# A nanobody against a Prevotella MmcQ/YjbR family protein

The target is an MmcQ/YjbR family DNA-binding protein from Prevotella, possibly a single domain of it.

Target sequence: MNIEDLRSFFLSLSGNVVEKFPFQQFKTARNALAFYTGGHIFCYSDINELRHVTVKYRKEDMSASLEEYDCLELPYYGNLKYWIGTDATRAEMALLKRLITDSFRLTGKKK

Starting nanobody: QVQLQESGGGLVQPGGSLRLSCAASGTTLSLSEWGWYRQAPGKERELVASISRGGTPDYAESVEGRFTISRDNVKNTLYLQMNSLKPEDTAMYYCRDLFDPSWGQGTQVTVSS

In silico complex, binder last:
Amino acid sequence: MNIEDLRSFFLSLSGNVVEKFPFQQFKTARNALAFYTGGHIFCYSDINELRHVTVKYRKEDMSASLEEYDCLELPYYGNLKYWIGTDATRAEMALLKRLITDSFRLTGKKK
Amino acid sequence: QVQLQESGGGLVQPGGSLRLSCAASGTTLSLSEWGWYRQAPGKERELVASISRGGTPDYAESVEGRFTISRDNVKNTLYLQMNSLKPEDTAMYYCRDLFDPSWGQGTQVTVSS
């Protein structure tokens, strides 16, 4: 999957999905493209390293999922308690889309 | 529930120094990336300093060399040492997990002669 396919999928989730580069002023994360719903990030990836797609995840499932799925990993950035990384070169497309959709729904329920 | 309490702001003269503190509860600072944001009147909040999970700092160009971010994992507290303060540093300062939208009340820094 390339960045254009991912971007199209993110935007199809809702007309209110917004994309930004929230760390452009910094050296280490300046190319991180983040996707927002309701002012909250639900997914991000570095545009120069699209292999790593990071999403919100239920903390109670984190350890078991990291052991069970070899395409899931600790995130490059983000709170280890709430964020999980995916290796987009190993993850099946259906799994990746479900992870992104689940993160979108989890984030949309925050008040 | 995540709670963030910023403190240490105040009124200082140009060239002065302040040390900001952010006491966090309901979260563990060492598990995430944290940063200091500031918001001047009429402007958007901007991220000025960050610290990685491993303790590596990064800075916006406008504050590099003058500000130092640090973290005390035992106290679960984030700090911003601000030296050589300028009038353009005048703003409300907030700490935040870079990927979690929780905001505290902020602490006002005013640099005026």

All structures and binding outcomes here are a model's predictions, with no assay behind them. Numbering is sequential along each chain, not by an antibody scheme, and mutations are always in the nanobody.

The starting design lies across two target loops. Its CDR1 and CDR2 meet the target's P75–L80 stretch, while CDR2 and framework residue L47 rest on the loop carrying target F23, F26 and K27. CDR3 reaches between the loops toward target Y44 and W83. This design is the first lead, and each mutant is built from and compared with the current lead.

## CDR2 and the aromatic patch

The first mutant combines R53P and D58G in CDR2. R53 hydrogen-bonds to the backbone of target P75, Y76 and G78 and packs on L80, while D58 lies against target F26 and K27. Predicted affinity falls sharply, and no reliable pose emerges. Proline cannot replace arginine's hydrogen-bond donors and glycine has no side chain to pack, so either loss could be responsible.

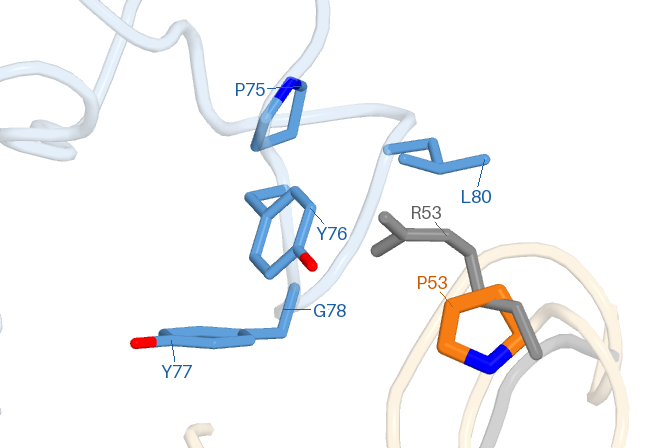
R53P near target P75–G78 and L80, with the old side chain gray, the new one orange and target residues blue. In every panel, a dashed line is a polar contact in that particular model; the text follows the consensus of the predictions, so the two can differ.

D58E lengthens the acid that touches target F26 and K27. Predicted affinity is about level. Glutamate keeps those contacts and adds hydrogen bonds to target T28, with no evident benefit, so D58 stays.

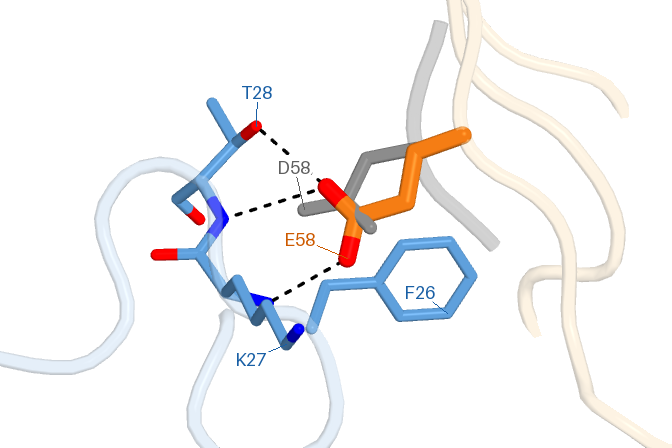
D58E beside target F26, K27 and T28.

F99Q replaces the CDR3 ring that sits among target F23, Y44, Y77, G78 and W83. The mutant is far less likely to bind, by the model, and has no dependable pose. A flexible, polar amide is probably a poor filling for this aromatic patch.

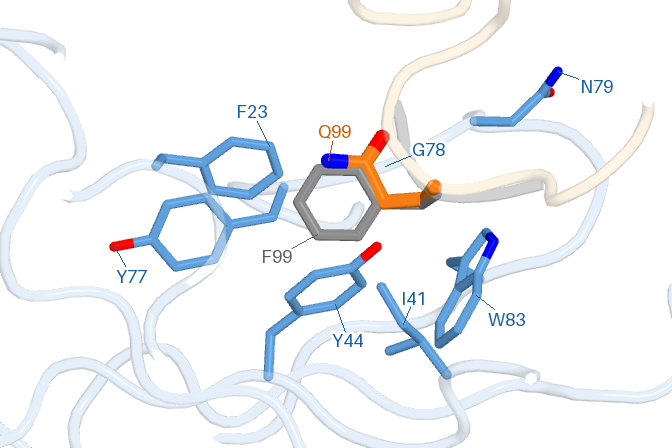
F99Q among target F23, Y44, Y77 and W83.

S50K changes a CDR2 serine that only grazes target F26. Predicted affinity rises steeply, making this the current lead. Lysine packs against target F23 and F26 and hydrogen-bonds to the backbone and side chain of target T28, while nanobody A60 settles onto F26. Its hydrocarbon stem likely suits the rings while delivering an amine to polar partners beyond.

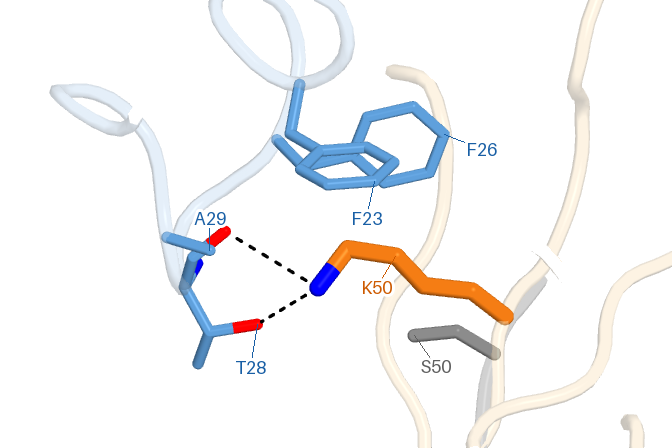
S50K with target F23, F26, T28 and A29.

The next mutant pairs T28I, at a CDR1 position with no lasting target contact, with K50S, which removes that lysine. It underperforms badly in silico. Nanobody I28 finds no steady partner, and the contacts gained with K50 vanish, so the reversion is the likely cause.

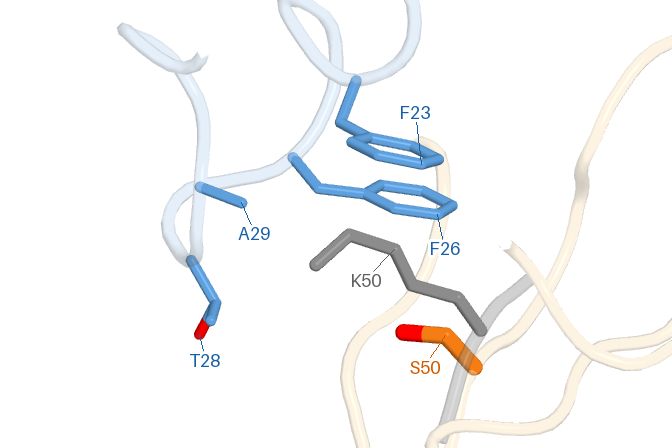
K50S with target F23, F26, T28 and A29.

## CDR1 and the edges of CDR3

L31D and E33T are combined with K50S. L31 packs on target L80 and K81, E33 touches target Y77 and bonds to the G78 backbone, and K50 spans the target's F23–T28 loop. The set is predicted to impair binding severely. D31 forms a salt bridge with target K81, but T33 trades its old contacts for a bond to the Y77 backbone. Losing K50 could explain the drop, leaving the other two mutations hard to judge.

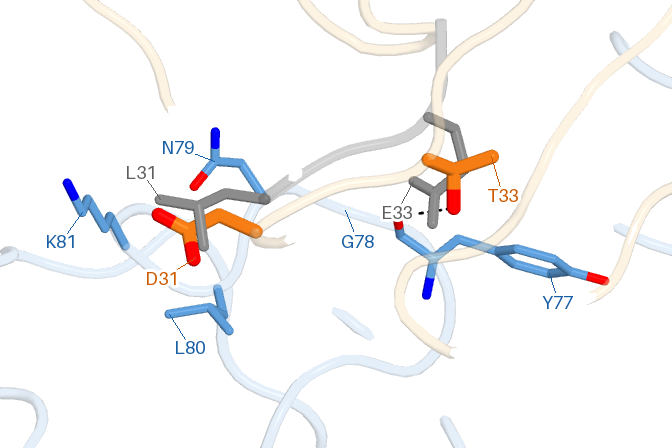
L31D and E33T along target Y77–K81.

L31Y and D97Y place rings where L31 meets target L80 and K81 and where CDR3's D97 brushes target N79. Predicted affinity drops a long way. Y31 loses K81 and Y97 packs on N79, while nanobody S32 and K50 lose hydrogen bonds. New contacts form elsewhere, suggesting that the added bulk shifts the pose.

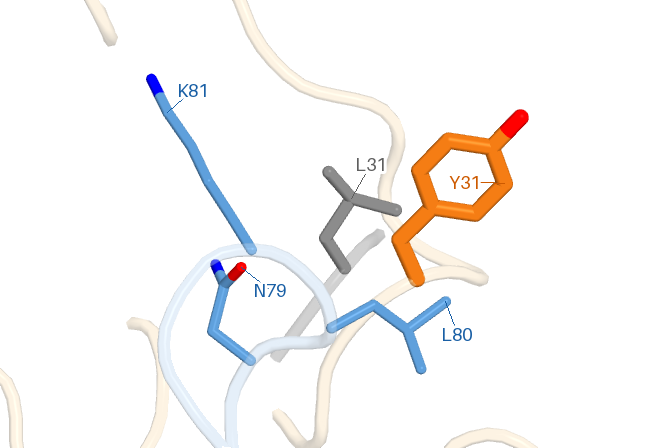
L31Y beside target N79, L80 and K81.

Another mutant joins L31Y with D97I, at the same sites by target L80, K81 and N79, and Y59F, where CDR2 skims target Q25 and F26. It is much less likely to bind, by the model. I97 and F59 make only glancing contact, and S32 and K50 again lose backbone bonds. Both this mutant and the previous one introduce Y31 and remove D97, so these effects cannot be separated.

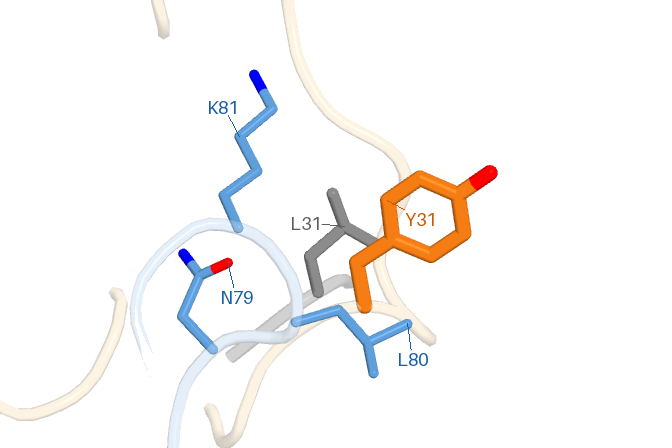
L31Y with target N79–K81.

L31D now accompanies P101S, which replaces a CDR3 proline resting on target H40. L31 again starts against target L80 and K81. The pair outperforms in silico and becomes the current lead. D31 keeps the backbone bond to L80 and pairs with K81, S101 hydrogen-bonds to target H40 and the G39 backbone, and D97 bonds to target N79. Small polar groups seem to suit these edges, though neither mutation is tested alone.

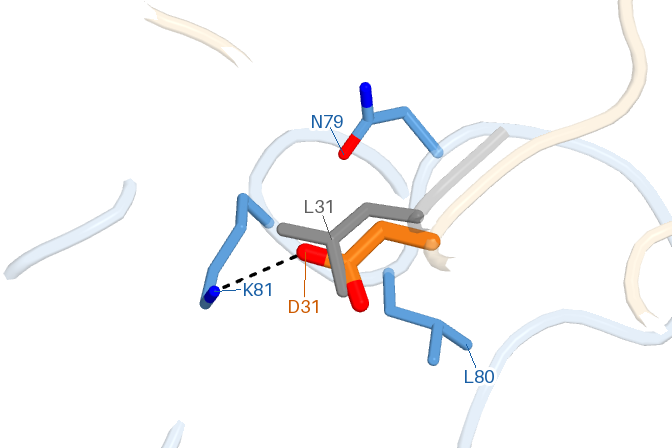
L31D beside target N79, L80 and K81.

Y59F alone removes the hydroxyl from a ring that scarcely reaches target F26. Predicted affinity is essentially unchanged, and Y59 is kept. The contact stays marginal, suggesting that the hydroxyl contributes little.

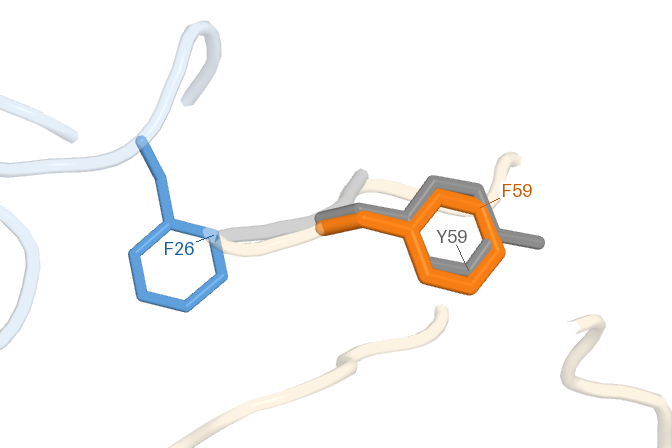
Y59F near target F26.

E33L and S101N alter the glutamate against target Y77 and G78 and the serine bonded to target G39 and H40. Together they are predicted to impair binding greatly. L33 touches target F23 instead, N101 holds H40 but loses G39, and D31's salt bridge disappears. Leucine cannot hydrogen-bond through its side chain, which may matter, but asparagine may share the blame.

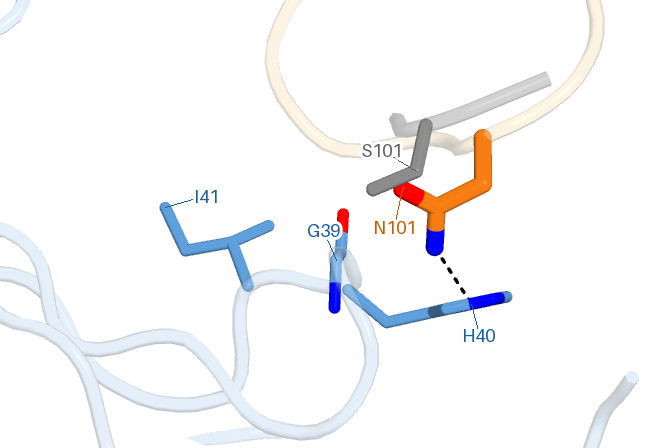
S101N beside target G39, H40 and I41.

## The CDR3 core and its neighbors

T28I, L98I and F99W come together. Nanobody T28 has no steady partner, L98 leans on target F23, and F99 occupies the aromatic patch. Predicted affinity rises, and all three mutations enter the current lead. I28 just reaches target K81, I98 retains F23, and W99 adds target I41 to the phenylalanine's contacts. Fuller packing by the larger ring is a plausible but unisolated cause.

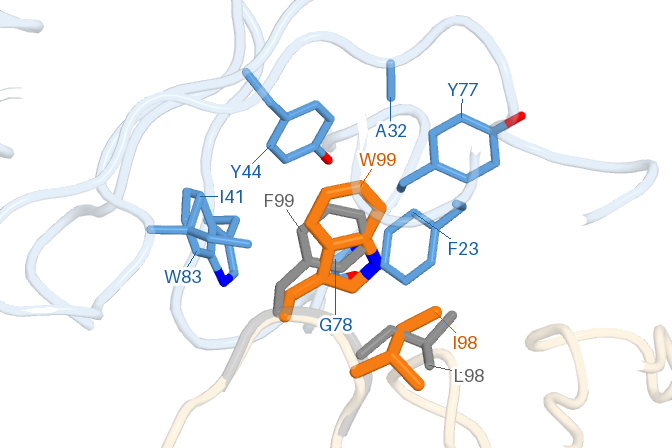
F99W and L98I among target F23, I41, Y44, Y77 and W83.

K50G and S101Y replace the lysine on target F23, F26 and T28 and the serine bonded to target H40. This mutant underperforms by a wide margin in silico. G50 hardly reaches the target, Y101 packs on H40 without a hydrogen bond, and D31's salt bridge breaks. The result fits the earlier losses of K50, though tyrosine may contribute.

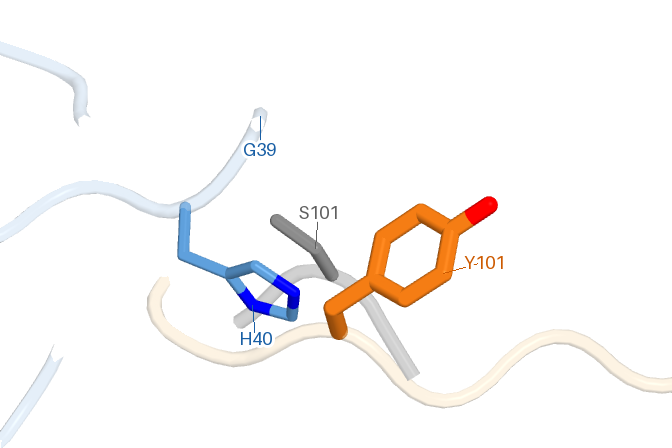
S101Y beside target G39 and H40.

T27I, D97P and W99F change a CDR1 threonine grazing target N79, the aspartate bonded to N79, and the tryptophan in the aromatic patch. Predicted affinity falls heavily. I27 remains peripheral, P97 loses contact, and F99 no longer reaches target Y77, G78 or W83. Phenylalanine reached them in earlier leads, so proline may be distorting CDR3.

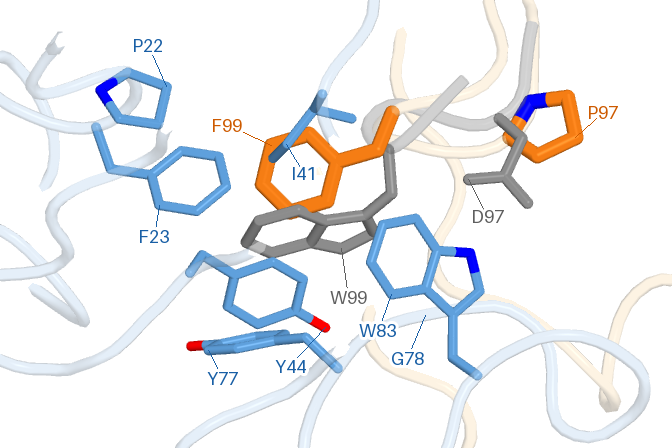
W99F and D97P with target F23, I41, Y44, Y77 and W83.

## The target's 75–80 loop and its surroundings

I28L and R53Y modify an isoleucine at the fringe of target K81 and the arginine bonded along the target's P75–G78 backbone. The mutant is far less likely to bind, by the model. L28 has no steady contact, while Y53 packs on target Y77 and L80 but keeps only the G78 bond. One hydroxyl probably cannot stand in for arginine's several donors.

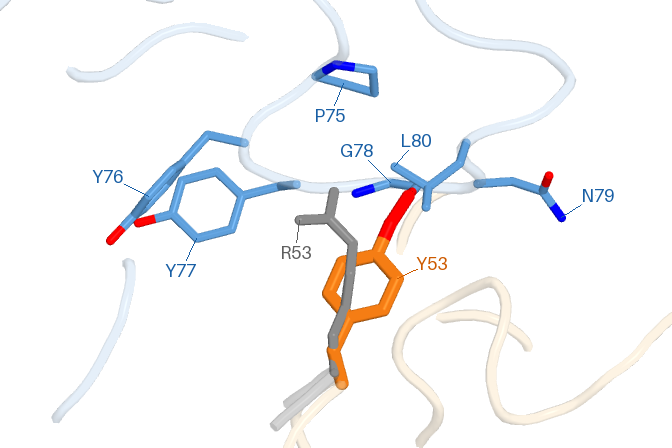
R53Y along target P75–L80.

R53I, D58A and S101L replace polar residues bonded to the target's P75–G78 backbone, K27 and T28, and H40, respectively. Predicted affinity collapses, and the model cannot place the nanobody with confidence. None of the new side chains can hydrogen-bond, a likely cause, although their individual costs are unknown.

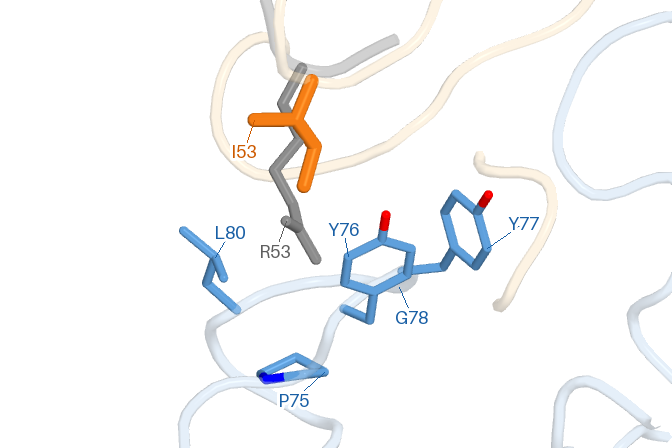
R53I laid onto the earlier design's pose, beside target P75–G78 and L80.

Y59F and I98F change the tyrosine skimming target F26 and the isoleucine on target F23. The pair is predicted to impair binding. F59 stays marginal and F98 spreads onto target P22, I41 and Y44, but D31, S32 and K50 lose polar contacts. Since Y59F was neutral alone, a second ring beside W99 probably crowds the interface.

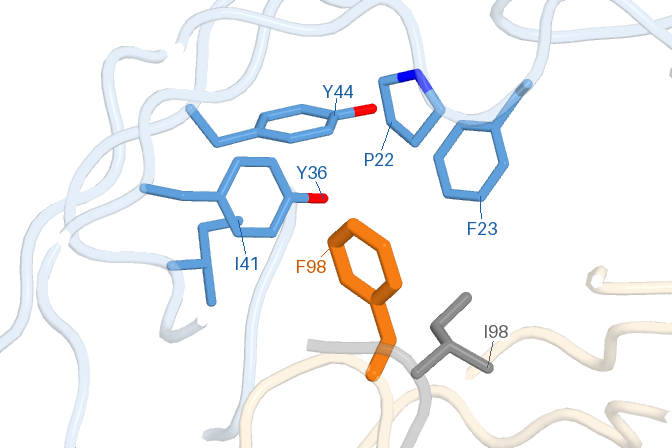
I98F among target P22, F23, Y36, I41 and Y44.

## What the target asks of a binder

The best design carries T28I, L31D, S50K, L98I, F99W and P101S. It far outperforms the starting design in silico, and its interface is predicted with confidence.

Final sequence: QVQLQESGGGLVQPGGSLRLSCAASGTILSDSEWGWYRQAPGKERELVAKISRGGTPDYAESVEGRFTISRDNVKNTLYLQMNSLKPEDTAMYYCRDIWDSSWGQGTQVTVSS

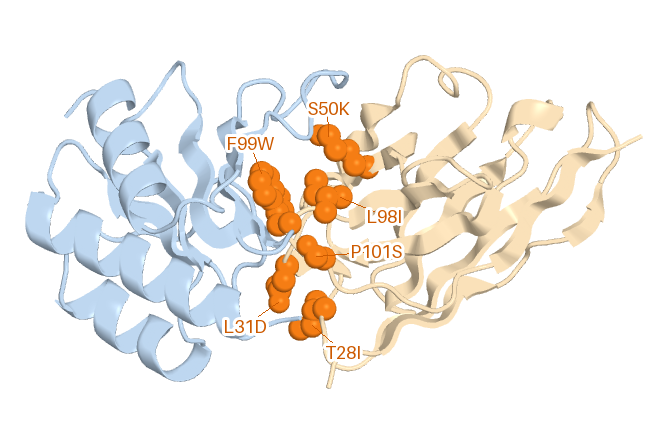
The final complex, with the target pale blue, the nanobody pale orange and side chains that differ from the start as orange spheres.

The predictions favor a large aromatic at nanobody position 99, packed among target F23, I41, Y44, Y77 and W83, with a modest aliphatic neighbor at 98. They favor long, basic side chains on either side: K50 across target F23 and F26 to T28, and R53 along the target's P75–G78 backbone. Single mutations support positions 50 and 99 most directly.

With less certainty, they favor polar edges: nanobody D31 by target K81, E33 by G78, D97 by N79, S101 by H40, and either acid at 58. They disfavor shortening K50, replacing R53 or D97, making 99 polar, and adding rings at 31, 98 or 101, where extra bulk tends to coincide with lost polar contacts.